The target is an ArnR1-like winged helix-turn-helix domain from an archaeal protein. Its binding site is mostly helical, with aromatic and aliphatic side chains bordered by charged ones.

Target sequence: MHKKDRRERFDIIYNILTILNNENVYKTILARKAKLDSRSIDKYVNLLQRTNLITVDASKGGRHILKITEKGRAFLNIYEELIRLIRC

The starting design, an 89-residue minibinder: SKLREIGNEFRDEIKEIYEKDGFGDDSYEEIAELLFTFLFKLLSEVPISPKLLKELVRLFLEAIQNGSLDEIEKAIDKFVEKVEKSQNQ

Backbone model:
Amino acid sequence: MHKKDRRERFDIIYNILTILNNENVYKTILARKAKLDSRSIDKYVNLLQRTNLITVDASKGGRHILKITEKGRAFLNIYEELIRLIRC
Amino acid sequence: SKLREIGNEFRDEIKEIYEKDGFGDDSYEEIAELLFTFLFKLLSEVPISPKLLKELVRLFLEAIQNGSLDEIEKAIDKFVEKVEKSQNQ
Repeated sequence: MHKKDRRERFDIIYNILTILNNENVYKTILARKAKLDSRSIDKYVNLLQRTNLITVDASKGGRHILKITEKGRAFLNIYEELIRLIRC
Repeated sequence: SKLREIGNEFRDEIKEIYEKDGFGDDSYEEIAELLFTFLFKLLSEVPISPKLLKELVRLFLEAIQNGSLDEIEKAIDKFVEKVEKSQNQ
């Protein structure tokens, strides 16, 4: 039970960080690309911001740009390395 | 401390996997998920630099490859100790 919940959560986090590693996007665009509803995207953005894996910067248009941090890239790289070891 | 509690929880969960099947090939996905949970809990409590984060994960993965529960428990203790030291500077 708890194993399935953890795996799904980390797959979502991995997908979000991968998107942000390729481009900085607004939260609504991230939600669409990650196929998440507004409550889910808020939950994950709050988690990632609290842990400093992403930042939320204000744009001149009043919307917020989501950016991956150096720590977020480190976390993403660790995830990819670990997956390679497991599947090897 | 909170950091030591988080470390102890991770140790207990890893020990449970070891006692169940001794780190068989099927256990590595579960171990990876526990490691990410551990890292998220630590990152929620204290800042950890990208360099330190990578170093600590590498040490843990080396301990897992050795297959000794004792070495893994030592690696977790060292992980928590290094994170605690980074906060006392």

Nothing here was tested in a laboratory: all structures and effects on binding are model predictions. Each round alters the incumbent, the best design so far. Changed residues are the binder's, and their contact partners are the target's.

## Round 1: positions 44 and 61

Serine 44, which grazes Thr51, goes to glutamate, and leucine 61, resting on Leu82 and Leu85, to isoleucine. How does the pair fare?

It is expected to make a stronger binder and becomes the incumbent. Glu44 lies against Leu47 and forms a salt bridge with Arg50, while Ile61 keeps only Leu82. The charge pairing is a plausible cause, though neither change is tested alone.

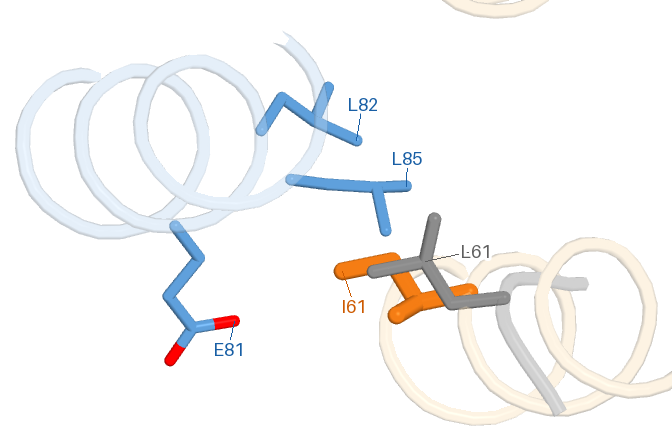
Leucine 61 (gray, old) to isoleucine (orange, new), with target Glu81, Leu82 and Leu85 in blue. These views use one predicted model apiece and draw its polar contacts as dashes; only those that persist from model to model count as bonds in the text.

## Round 2: position 54

Lysine 54, in helix 3, touches Ala74. What follows from changing it to glutamate?

A large predicted gain follows, and the change stays. Glu54 reaches Ile78 as well as Ala74, and the binder's Arg58 pairs with Glu81. Removing a positive charge one turn from Arg58 may help that arginine settle against the target.

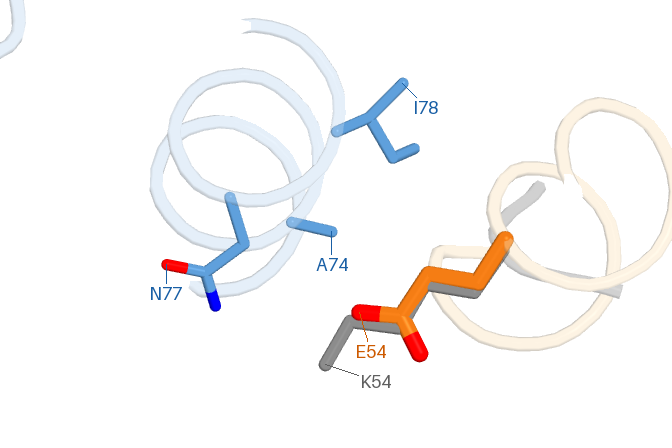
Lysine 54 to glutamate, with target Ala74, Asn77 and Ile78.

## Round 3: position 33

Glutamate 33 lies against Arg7 and forms a salt bridge with it. Does shortening it to aspartate matter?

Predicted binding is essentially unchanged, so the incumbent stands. Asp33 keeps the bridge and also touches Arg6. The long, flexible arginine can probably accommodate either acid.

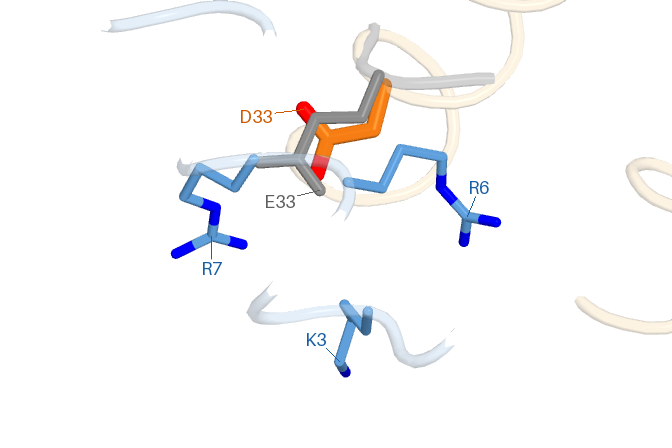
Glutamate 33 to aspartate, with target Lys3, Arg6 and Arg7.

## Round 4: position 56

Leucine 56 makes no lasting contact with the target. What does changing it to glutamine do?

The result is expected to be a stronger binder and is carried forward. Gln56 makes no lasting contact either, so direct interactions cannot explain this. The binder's Tyr28 now meets Leu85 and its Leu35 meets Leu82, perhaps through a small shift of the helices.

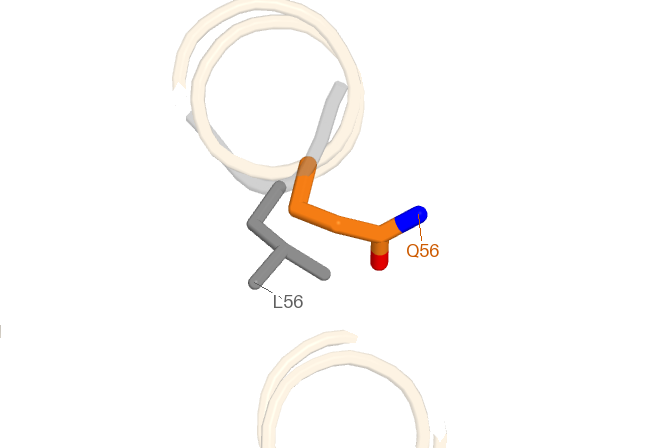
Leucine 56 to glutamine, with no target residue near enough to draw.

## Round 5: positions 53 and 54

Leucine 53 rests on Ile78, and glutamate 54 touches Ala74 and Ile78 and hydrogen-bonds to Asn77. What if both become isoleucine?

The predicted loss is large, and both changes are dropped. Ile53 touches Lys71 instead, and Ile54 keeps only Ala74. Both have left Ile78, possibly because isoleucine, branching close to the backbone, has less reach. Their separate shares are unknown.

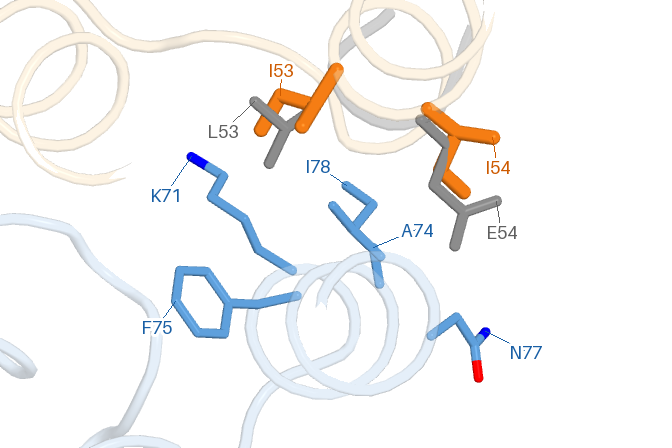
Leucine 53 and glutamate 54 to isoleucine, with target Lys71, Ala74, Asn77 and Ile78.

## Round 6: positions 36, 40 and 57

Phenylalanine 36 contacts Phe10, Phe75, Ile78, Tyr79 and Leu82. Phenylalanine 40 spans Phe10, Phe75 and neighbors including Ile13 and Leu47. Both go to leucine, and valine 57, on Ile78, to serine. How do three smaller side chains do?

They bring a predicted gain and form the new incumbent. Leu36 gives up only Ile78, Leu40 keeps just Phe10 and Phe75, and Ser57 still touches Ile78. The binder's Leu39 now reaches Ile78 too. Less bulk may let the helices seat better, but no single change can take the credit.

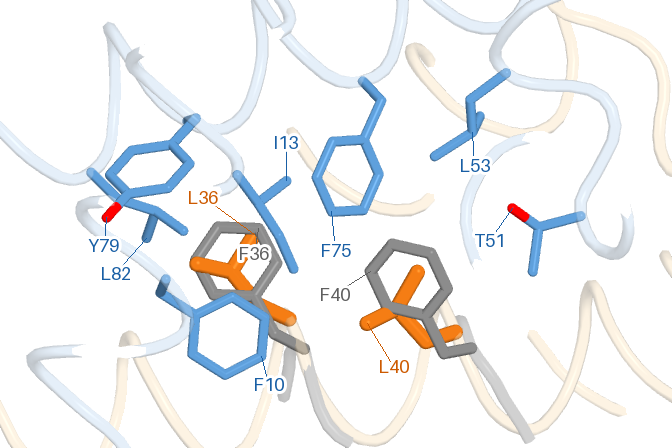
Phenylalanines 36 and 40 to leucine, with target residues including Phe10, Phe75, Tyr79 and Leu82.

## Round 7: positions 32 and 53

Alanine 32, against Leu82 and Ile86, goes to leucine, and leucine 53, on Ile78, to glutamate. What is the effect?

This design is expected to be a far weaker binder and is discarded. It cannot be placed reliably on the target, so its contacts are unknown. Leu32 could crowd a tight spot, Glu53 could bury a charge against hydrophobic surface, or both.

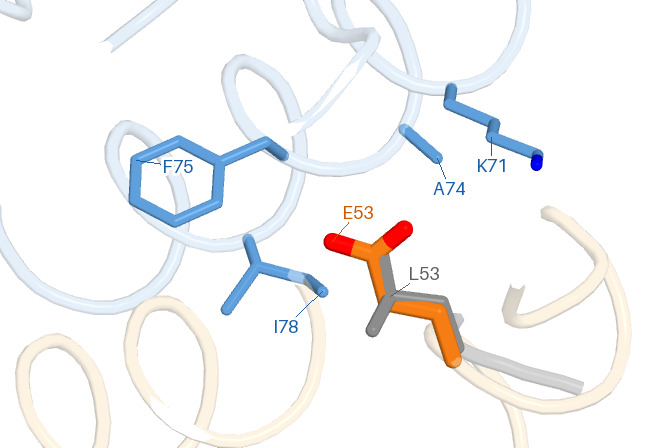
Leucine 53 to glutamate, with target Lys71, Ala74, Phe75 and Ile78.

## Round 8: position 54

Glutamate 54 contacts Ala74 and Ile78 and hydrogen-bonds to Asn77. How does a change to glutamine compare?

The prediction hardly moves, and glutamate stays. Gln54 keeps Ala74 and Ile78 without the hydrogen bond. Neither that bond nor the negative charge seems essential, so round 2 may owe more to removing lysine than to adding an acid.

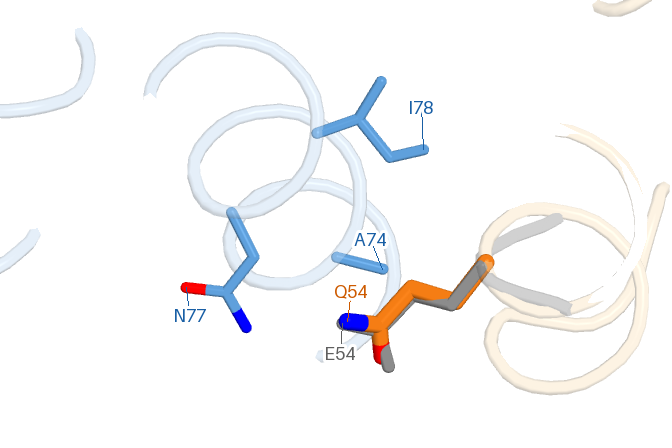
Glutamate 54 to glutamine, with target Ala74, Asn77 and Ile78.

## Round 9: positions 43 and 47

Leucine 43, against Thr51 and Lys71, goes to alanine, and proline 47, a loop residue brushing Lys71, to leucine. Does the balance shift?

There is no clear predicted difference, and the incumbent remains. Ala43 retains Thr51, while the binder's new Leu47 only skims Asn52 and Lys71. Position 43 appears to tolerate a small side chain, unless the loop change masks a cost.

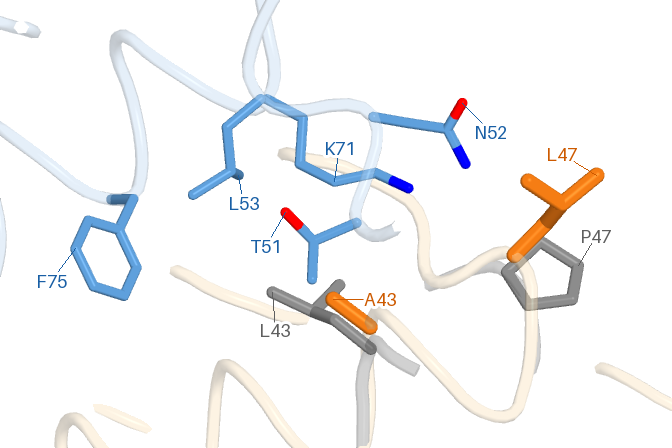
Leucine 43 to alanine and proline 47 to leucine, with target residues including Thr51, Asn52 and Lys71.

## Round 10: positions 28 and 50

Tyrosine 28, on Leu85 and Ile86, goes to isoleucine, and proline 50, on Glu70 and Lys71, to alanine. What comes of it?

Predicted binding holds level, and neither change is adopted. Ile28 keeps Leu85, Ala50 keeps Glu70, and the binder's Ile64 picks up Leu85. The lost contacts lie at the ends of the site and probably contribute little.

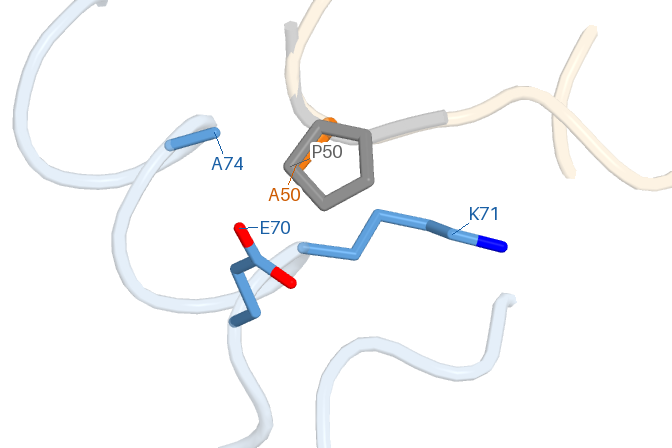
Proline 50 to alanine, with target Glu70, Lys71 and Ala74.

## Round 11: position 40

Leucine 40 sits against Phe10 and Phe75. What happens on changing it to tyrosine?

A weaker binder is expected, so leucine stays. Tyr40 hydrogen-bonds to the backbone of the target's Leu47 and touches that residue and Thr51, but leaves both phenylalanines. The new bond apparently does not repay the lost hydrophobic packing.

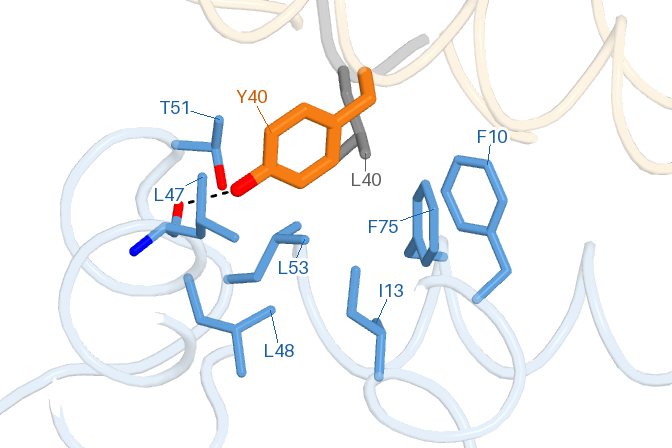
Leucine 40 to tyrosine, with target residues including Phe10, Leu47, Thr51 and Phe75.

## Round 12: positions 36, 48 and 50

Leucine 36, on Phe10, Phe75, Tyr79 and Leu82, returns to phenylalanine. Isoleucine 48, whose backbone hydrogen-bonds to Lys71, goes to valine, and proline 50, on Glu70 and Lys71, to alanine. Where does that leave the design?

It shows a predicted loss and is set aside. Val48 and Ala50 preserve their contacts. Phe36 adds Ile78, but the binder's Leu39 loses Ile78 and its Leu40 loses Phe10. The ring may displace its neighbors, consistent with round 6, although it is not tested alone.

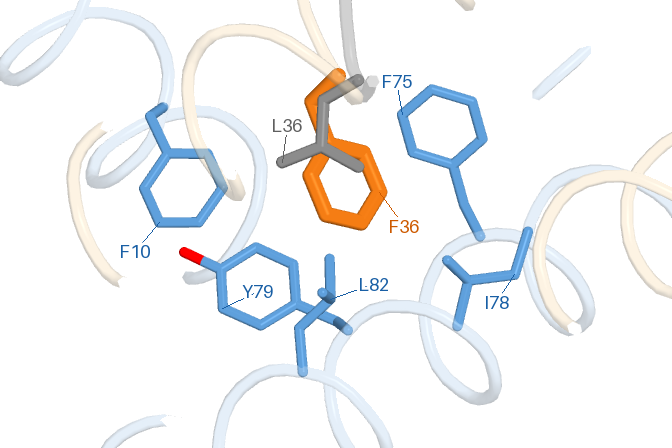
Leucine 36 to phenylalanine, with target Phe10, Phe75, Ile78, Tyr79 and Leu82.

## Round 13: position 43

Leucine 43 lies against Thr51 and Lys71. How does a change to histidine turn out?

It causes a large predicted loss and is not kept. His43 hydrogen-bonds to Lys71 and the Thr51 backbone, yet the binder's Leu39 and Glu54 both lose Ile78. Since alanine was tolerated in round 9, the likely trouble is the rigid polar ring rather than the absence of leucine.

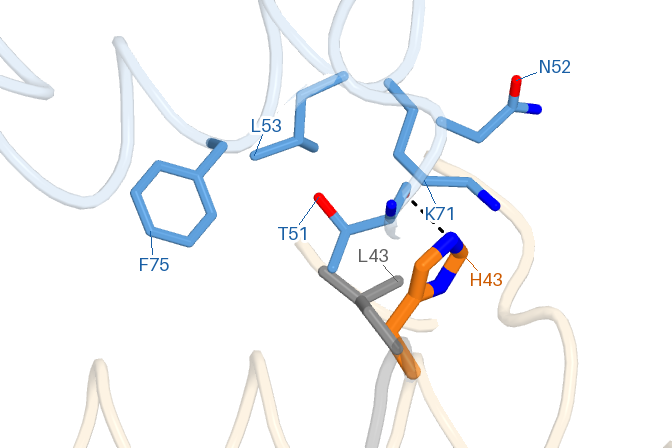
Leucine 43 to histidine, with target residues including Thr51, Lys71 and Phe75.

## Round 14: positions 37 and 57

Threonine 37, just brushing Arg6 and Phe10, goes to leucine, and serine 57, on Ile78, to phenylalanine. What do the larger side chains bring?

The design is expected to be a weaker binder, and the incumbent holds. Leu37 only grazes Arg6, Arg9 and Phe10. Phe57 touches Ile78, but the binder's Leu53 loses that contact and its Glu33 loses a salt bridge with Arg6. Crowding at Ile78 or a hydrophobic group beside the arginines could be responsible.

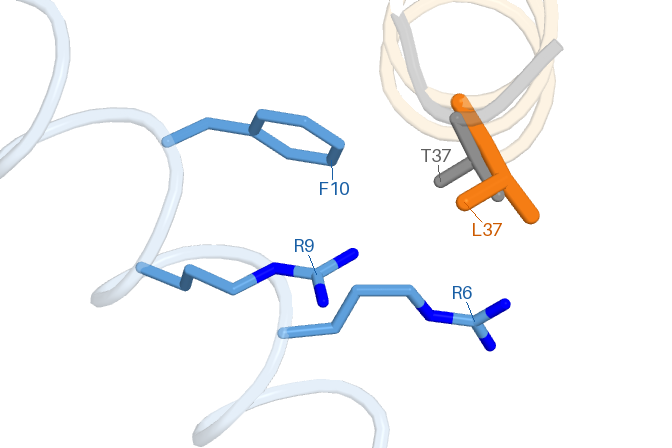
Threonine 37 to leucine, with target Arg6, Arg9 and Phe10.

## Round 15: positions 33 and 37

Glutamate 33, which touches Arg6, Arg7 and Phe10 and pairs with Arg6, goes to leucine. Threonine 37, at the fringe of Arg6 and Phe10, goes to glutamate. What does moving the acid one turn do?

It yields a predicted gain, and both changes are kept. Leu33 packs against the same three residues. Glu37 touches Phe10 and bridges to Arg6 and Arg9, and the binder's Glu13 also pairs with Arg6. The two probably cooperate, leucine covering nonpolar surface while the acid serves two arginines.

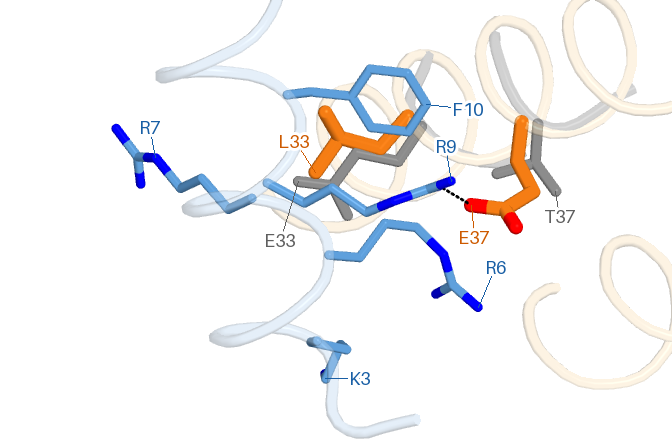
Glutamate 33 to leucine and threonine 37 to glutamate, with target residues including Arg6, Arg7, Arg9 and Phe10.

## Round 16: positions 39, 58 and 64

Leucine 39, on Phe75 and Ile78, goes to isoleucine. Arginine 58, now barely reaching Glu81, goes to glycine, and isoleucine 64, on Leu85, to methionine. How does this trio compare?

Predicted binding is about the same, so the incumbent is retained. Ile39 keeps both partners, Met64 adds Leu82, and Gly58 has no steady contact. Arg58 seems dispensable by now, though opposing effects could cancel.

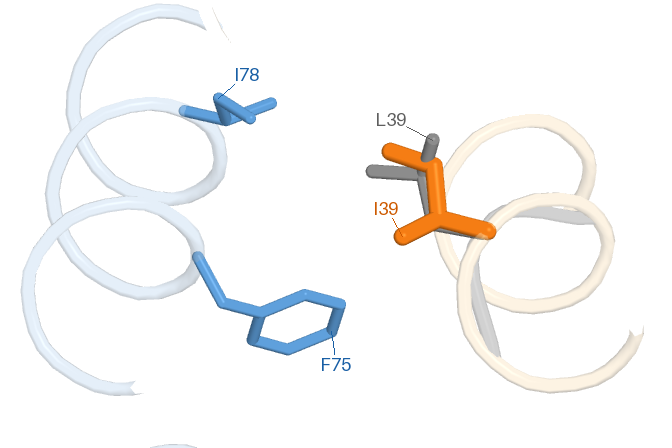
Leucine 39 to isoleucine, with target Phe75 and Ile78.

## What the target wants

The best design comes from round 15 and carries the changes of rounds 1, 2, 4, 6 and 15. It is expected to be a far stronger binder than the start, and its interface is predicted with confidence.

Final sequence: SKLREIGNEFRDEIKEIYEKDGFGDDSYEEIALLLLEFLLKLLEEVPISPKLLEEQSRLFIEAIQNGSLDEIEKAIDKFVEKVEKSQNQ

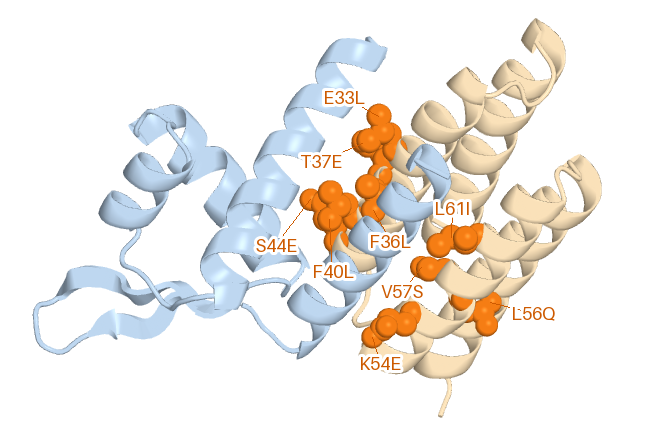
The final complex, with the target pale blue, the binder pale orange and side chains that differ from the start as orange spheres.

The predictions favor medium-sized aliphatic side chains on the target's hydrophobic center of Phe10, Phe75, Ile78, Tyr79 and Leu82. Binder leucines 36, 39, 40 and 53 supply these, flanked by small residues at 32 and 57, leucine at 43 and isoleucine at 61. At the basic rim they favor leucine at 33 and glutamates at 29, 37 and 44, facing the target's Arg7, Arg6 and Arg9, and Arg50 respectively. Position 54 suits glutamate or glutamine, and position 56, off the interface, prefers glutamine to leucine.

The predictions argue against lysine at 54, tyrosine at 40 and histidine at 43, even though the last two add hydrogen bonds. Less certainly, because those changes came in combinations, they discourage extra bulk at 32, 36 and 57 and replacing the binder's Leu53.